Scientist: The target is Protein C10 from Frankliniella: MTEGNIFSRETARAALNCILKAIDQSENASKIKEARDNAGNDMIKRMQFVFPIVMMLQMDVIKEYGFSEGRHGIIQFGQLVRALEREDAEIALLHSKVRSHFLPDIPSSSGASL

The starting minibinder is: SEYERVRREIIEAARRLIARYRRAAANGDPDGAAIADLFRWLKELAQDYFDEEDLRQILEMLREIERQ

Predicted complex (target, then binder):
């Protein structure tokens, strides 16, 4: 549905900003913090507890942009956003911020860009 | 390219971890199915969801988990 004619840079930025706003809502932010605290430094627990919350928030937002529910919708959304990231640094930054909520930073890589 | 190689390594590592945790579920681990599904998510997203830096971080994470 949205794959055809209207998945523009503006639409991608709007969807990504909505996802980030949903993550930042106090109820969702508290759930994510609690999940991180429960996982500690255990990588499997971090992914097991945090990743589904972030994915569910993404799925809820992108339904309003016409994507399918579930995993298929996230995969299609990601493919379209990744194409736009190659030409738009803001989109790349926004998508990276979403991913940073469930991916660990690797501290030994000090001096990396930022 | 190197990034295609990293993606392939992620997919192969995820496949091994899926099998490991499906076996754990079959042997009574109550978390095994959920953990296997997590790695199925990562395998599918590795194709075109993550940027190159994230792919390296994911590969390092998967290698660490496999060492456990």
């Amino acid at each position: 549905m949205t794959e055809g004619n209207i998945f523009s840079r503006e639409t991608a930025r709007a969807a990504l900003n909505c996802i980030l706003k949903a993550i930042d809502q106090s109820e969702n932010a508290s759930k994510i913090k609690e999940a991180r605290d429960n996982a500690g430094n255990d990588m499997i627990k971090r992914m097991q507890f945090v990743f589904p919350i972030v994915m569910m928030l993404q799925m809820d937002v992108i339904k309003e942009y016409g994507f399918s529910e579930g995993r298929h919708g996230i995969i299609q959304f990601g493919q379209l956003v990744r194409a736009l990231e190659r030409e738009d640094a803001e989109i790349a930054l926004l998508h990276s911020k979403v991913r940073s909520h469930f991916l660990p930073d690797i501290p030994s890589s000090s001096g990396a860009s930022l | 390219s190197e990034y295609e190689r990293v993606r392939r390594e992620i997919i192969e590592a995820a496949r091994r971890l899926i099998a490991r945790y499906r076996r754990a579920a079959a042997n009574g681990d109550p978390d095994g199915a959920a953990i296997a599904d997590l790695f199925r998510w990562l395998k599918e997203l590795a194709q075109d969801y993550f940027d190159e830096e994230d792919l390296r971080q994911i590969l390092e994470m998967l290698r660490e988990i496999e060492r456990q």

Colleague: All structures and changes in binding here are computed, and none is measured.

Scientist: What happens with R40→L/D51→F?

Colleague: A large predicted loss. On binder helix 2, leucine removes a positive charge beside target R71 and touches target F51. But the loop's D51 gives up its salt bridge to target R99, and the phenylalanine finds no stable partner. The binder shifts, and its Y49 loses a hydrogen bond to target Q58.

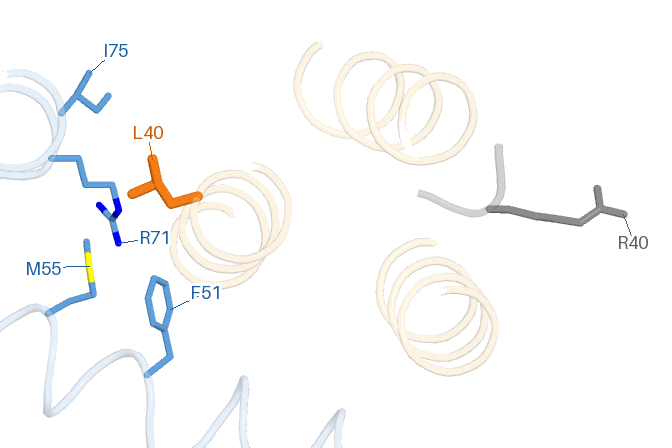
R40→L near target F51, R71 and I75, with the old binder overlaid on the new pose, the old side chain gray, the new orange and target residues blue. Dashes in these pictures mark polar contacts in a single prediction; the description keeps to bonds found in a majority of the models.

Scientist: And L42→F/L45→Y/E60→Q?

Colleague: That is computed to be unfavorable. On helix 2, F42 adds target F51 to its M47 contact, while Y45 leaves that ring for target M55 and I75. Q60, on helix 3, still touches target I106. Binder D48 loses its salt bridge to target R86, so the larger rings may disturb the fit.

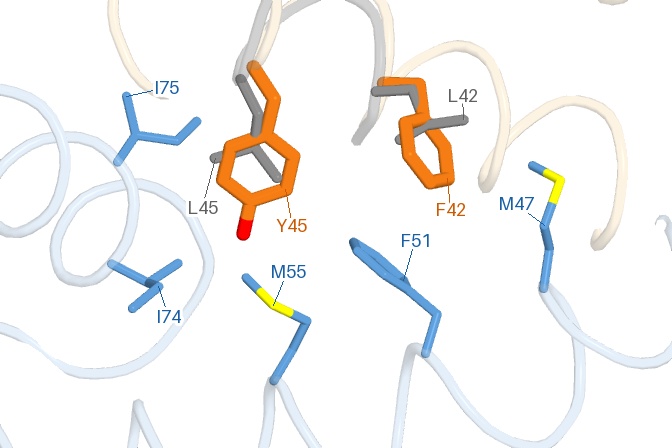
L45→Y and L42→F with target M47, F51, M55 and I75.

Scientist: What about L38→R/L42→F/F50→L?

Colleague: It is predicted to weaken binding greatly, and no reliable pose emerges. Arginine puts a charge where helix 2 met the nonpolar target M47 and F51, and the loop loses a ring that lay against target R99 and F102. Either could be costly.

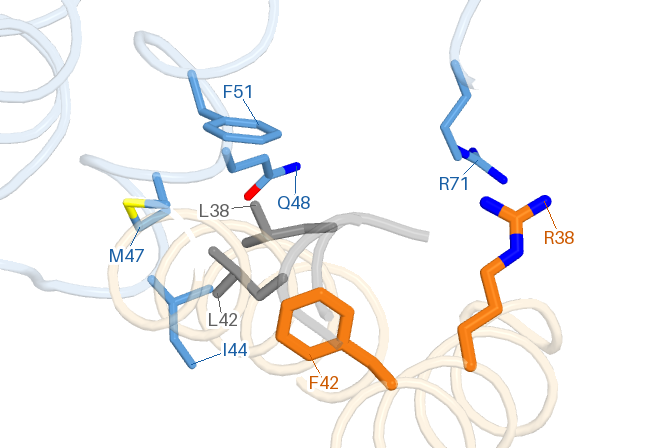
L38→R and L42→F overlaid on the earlier pose, near target M47 and F51.

Scientist: How does E53→T/E64→F fare?

Colleague: It is predicted to be harmless but no improvement. On helix 3, position 53 hardly reaches the target either way, and F64 rests on target M43 as the glutamate did.

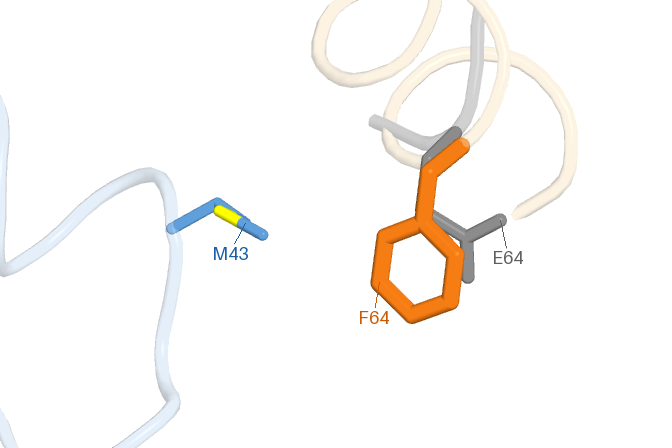
E64→F beside target M43.

Scientist: What does L38→A/W41→F do?

Colleague: It brings a large predicted gain and becomes the working design. Both helix 2 side chains shrink, yet A38 still touches target M47, and F41 keeps the tryptophan's partners, target F51, M55, R71 and I74. Binder D31 gains a hydrogen bond to target Q48, though binder E44 loses its salt bridge to R71. Less bulk may let the helix settle better, but neither mutation can be credited alone.

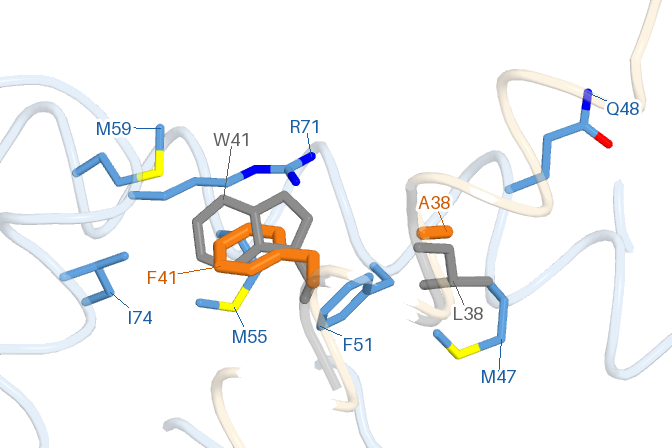
W41→F and L38→A among target M47, F51, M55, R71 and I74.

Scientist: From there, D48→N/F50→L in the loop?

Colleague: That is expected to hurt badly. N48 trades the salt bridge with target R86 for contacts with I75 and R82. L50 only grazes target R82, whereas the ring lay against R99, F102 and L103. The binder adopts another pose, perhaps because that anchor is gone.

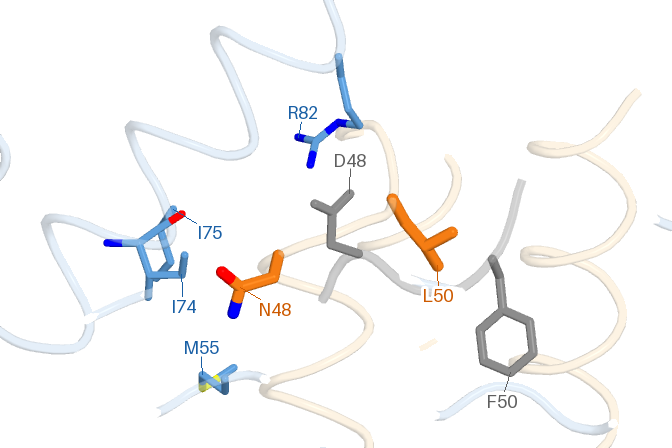
D48→N and F50→L near target I75 and R82, with the old binder overlaid on the new pose.

Scientist: And D37→W/L42→N on helix 2?

Colleague: A heavy predicted loss, with no dependable pose. Tryptophan cannot replace D37's salt bridge to target R71, and polar asparagine probably suits target M47 less than leucine does.

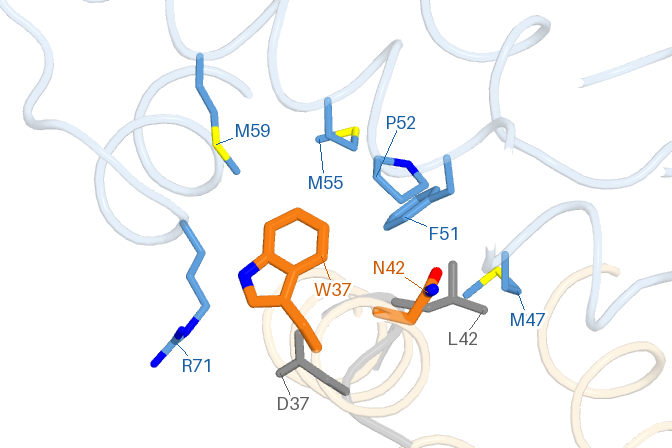
L42→N and D37→W near target M47, F51 and R71.

Scientist: What about R40→Y/F41→Y on the same helix?

Colleague: It is computed to be very unfavorable, and the binder's placement becomes uncertain. Removing R40's charge beside target R71 might ease repulsion, but Y41 brings a hydroxyl toward target F51, M55 and I74, where it may lack a hydrogen-bond partner.

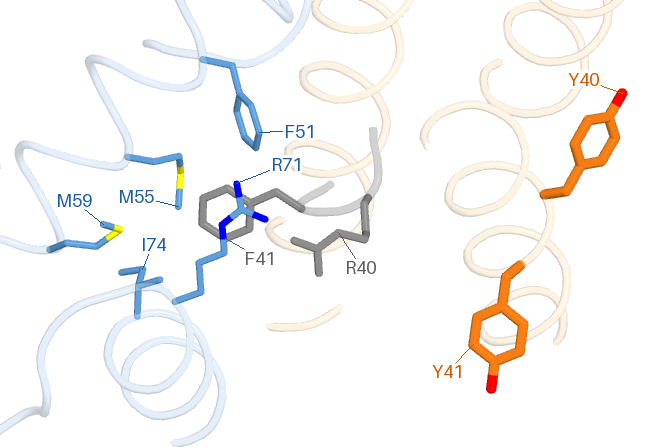
F41→Y and R40→Y overlaid on the earlier pose, near target F51, M55, R71 and I74.

Scientist: How about F50→Y/I65→V?

Colleague: Binding is predicted to weaken sharply. In the loop, Y50 keeps target R99 but loses F102 and L103, while V65 on helix 3 retains target M43 and I44. That suggests the added hydroxyl is the problem.

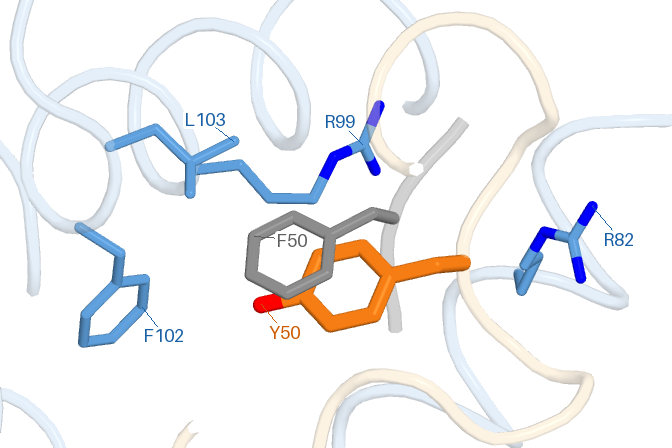
F50→Y with target R99, F102 and L103.

Scientist: What comes of Y3→R/D48→G/Q57→F?

Colleague: It is predicted to be helpful, and becomes the working design. On helix 3, F57 lies against target L103, D105 and I106, a stretch the glutamine only brushed. The loop's G48 gives up the salt bridge to target R86, and R3 on helix 1 sits near the similarly charged target R82. New packing or a more flexible loop may outweigh those costs.

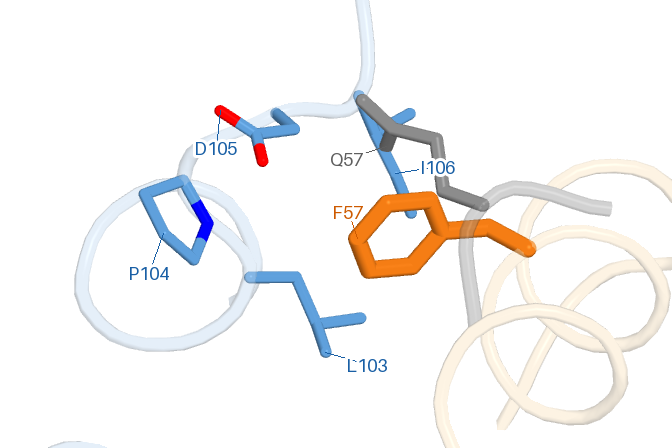
Q57→F beside target L103, P104, D105 and I106.

Scientist: Now A38→I/L42→W/I58→V?

Colleague: That is computed to be strongly unfavorable. On helix 2, I38 extends to target Q48 and F51, and W42 reaches target F102 and L103. Yet binder D31 loses its hydrogen bond to Q48, and V58 on helix 3 nearly lets go of L103. The added bulk may displace useful contacts.

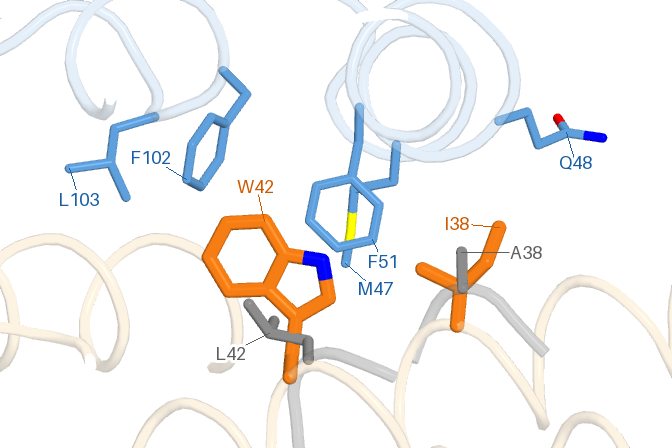
L42→W and A38→I with target M47, Q48, F51, F102 and L103.

Scientist: And F50→M/I58→F?

Colleague: A large predicted loss, without a trustworthy pose. Flexible methionine replaces the loop's flat ring against target R99 and F102, and F58 may crowd target L103, which the isoleucine already touched.

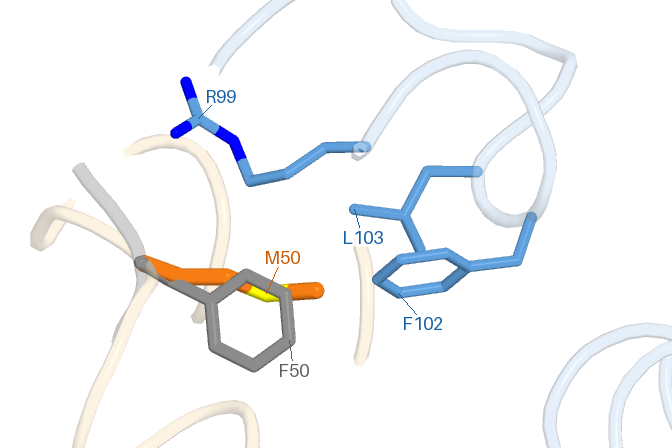
F50→M overlaid on the earlier pose, near target R99, F102 and L103.

Scientist: What does Y49→T/M61→G do?

Colleague: It is expected to hurt considerably. The loop's Y49 fitted among target M55, I74, H95, R99 and F102 and hydrogen-bonded to Q58. Threonine manages only a contact with G78 and a backbone hydrogen bond to R99. Glycine abandons target M43 and M47 and may also destabilize helix 3.

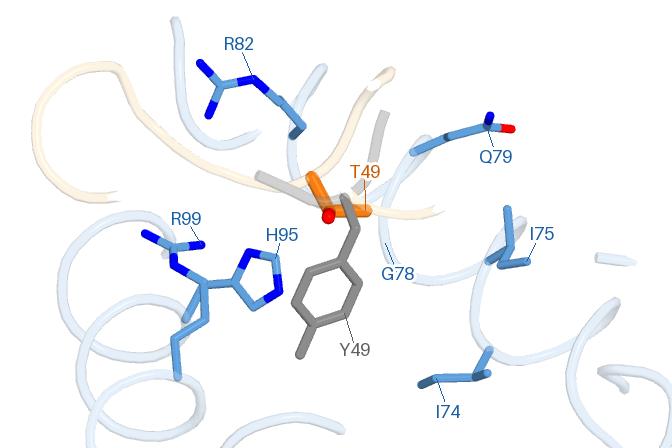
Y49→T with target I74, G78, H95 and R99.

Scientist: What about R3→Y/F41→W/D51→N?

Colleague: This mutant is predicted to weaken binding. Y3 gains a hydrogen bond to target R82, and N51 swaps the salt bridge with target R99 for a hydrogen bond to E85. W41 loses target M59 and I74, hinting that the smaller ring fits better.

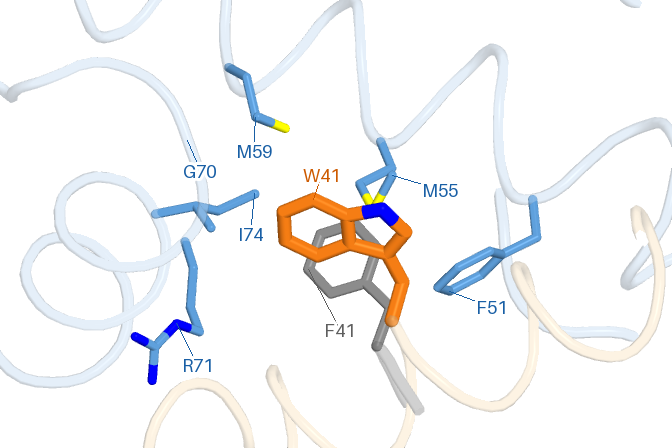
F41→W among target F51, M55, M59, R71 and I74.

Scientist: And D31→E/F41→M/Y49→F?

Colleague: It is predicted to be very harmful, leaving no convincing pose. Lengthening D31 on helix 2 may spoil its hydrogen bond to target Q48, and M41 offers no ring to target F51. F49 lacks the hydroxyl for bonding to target Q58. Their effects cannot be separated.

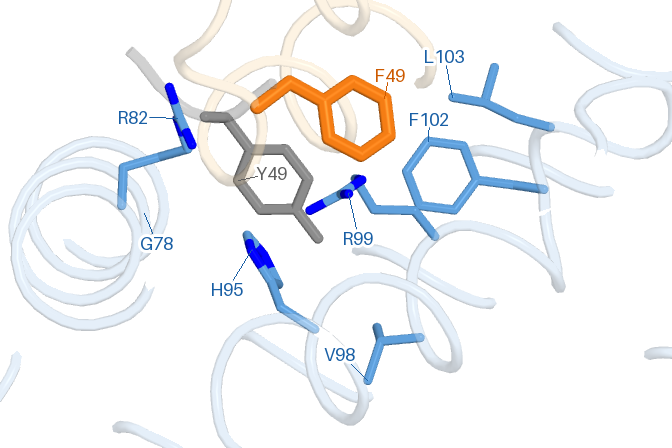
Y49→F overlaid on the earlier pose, near target H95, R99 and F102.

Scientist: How does F39→Y/F50→Y/F57→M fare?

Colleague: The predicted loss is large. Y39 on helix 2 settles against target M47, and M57 keeps target L103 and I106. Y50 holds target R99 and F102 but again loses L103. That repetition casts suspicion on the tyrosine, though these modest contact changes hardly explain the size of the drop.

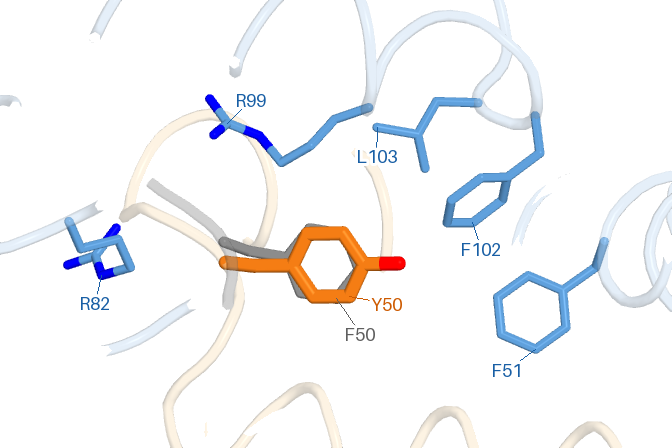
F50→Y with target R82, R99, F102 and L103.

Scientist: What about D51→T/F57→R?

Colleague: Predicted binding is about the same, so the working design stays. T51 exchanges the salt bridge to target R99 for contact with R82. R57 replaces the ring's packing with a hydrogen bond to the backbone of target P104. Both positions seem to allow alternatives, unless the effects cancel.

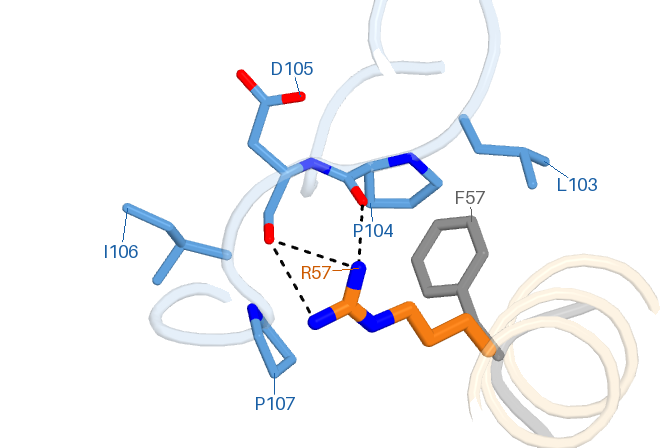
F57→R beside target L103, P104, D105 and I106.

Scientist: And F41→V/Y49→F/F50→D?

Colleague: That is computed to be highly unfavorable, with no credible pose. Valine probably falls short of target M55 and I74, F49 cannot hydrogen-bond to target Q58, and aspartate puts a charge where a ring met target F102 and L103.

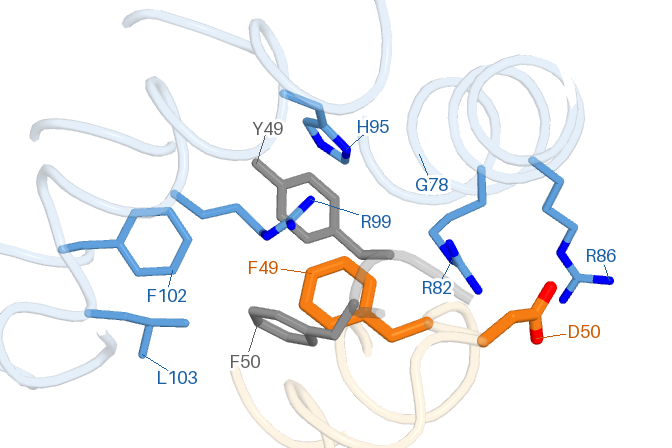
Y49→F and F50→D overlaid on the earlier pose, near target H95, R99, F102 and L103.

Scientist: Which design is best overall?

Colleague: The one carrying Y3→R/L38→A/W41→F/D48→G/Q57→F, with a confidently modelled interface and a large predicted gain over the start: SERERVRREIIEAARRLIARYRRAAANGDPDGAAIADAFRFLKELAQGYFDEEDLRFILEMLREIERQ

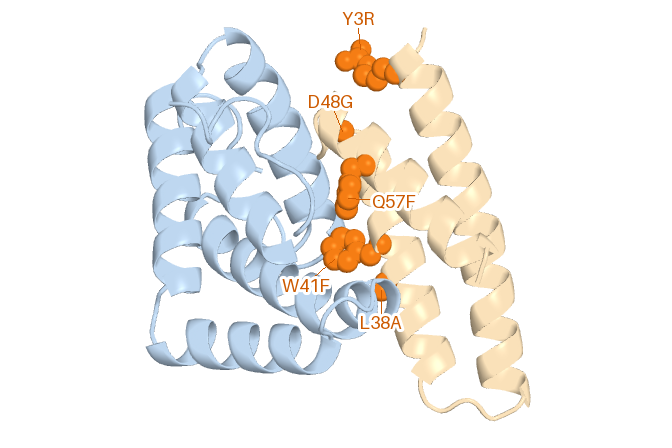
The final complex, with the target pale blue, the binder pale orange and side chains that differ from the start as orange spheres.

Scientist: So what does this target want from a binder?

Colleague: Since the mutations came in groups, single-position preferences are inferences. On helix 2, the predictions favor a small residue at 38, phenylalanine at 41 and leucines at 42 and 45, covering the nonpolar target M47, F51 and M55. In the loop, they favor Y49 bonding to target Q58 and F50 against target R99, F102 and L103. On helix 3, nonpolar I58, M61 and I65 cover target L103, M47, M43 and I44. Binder aspartates 31, 37 and 54 supply polar links to target Q48, R71 and R99, while positions 51, 53, 57 and 64 look more tolerant.

The predictions argue against extra bulk at 38 or 42, polar side chains there, a hydroxyl on the rings at 41 or 50, and replacing Y49 or F50.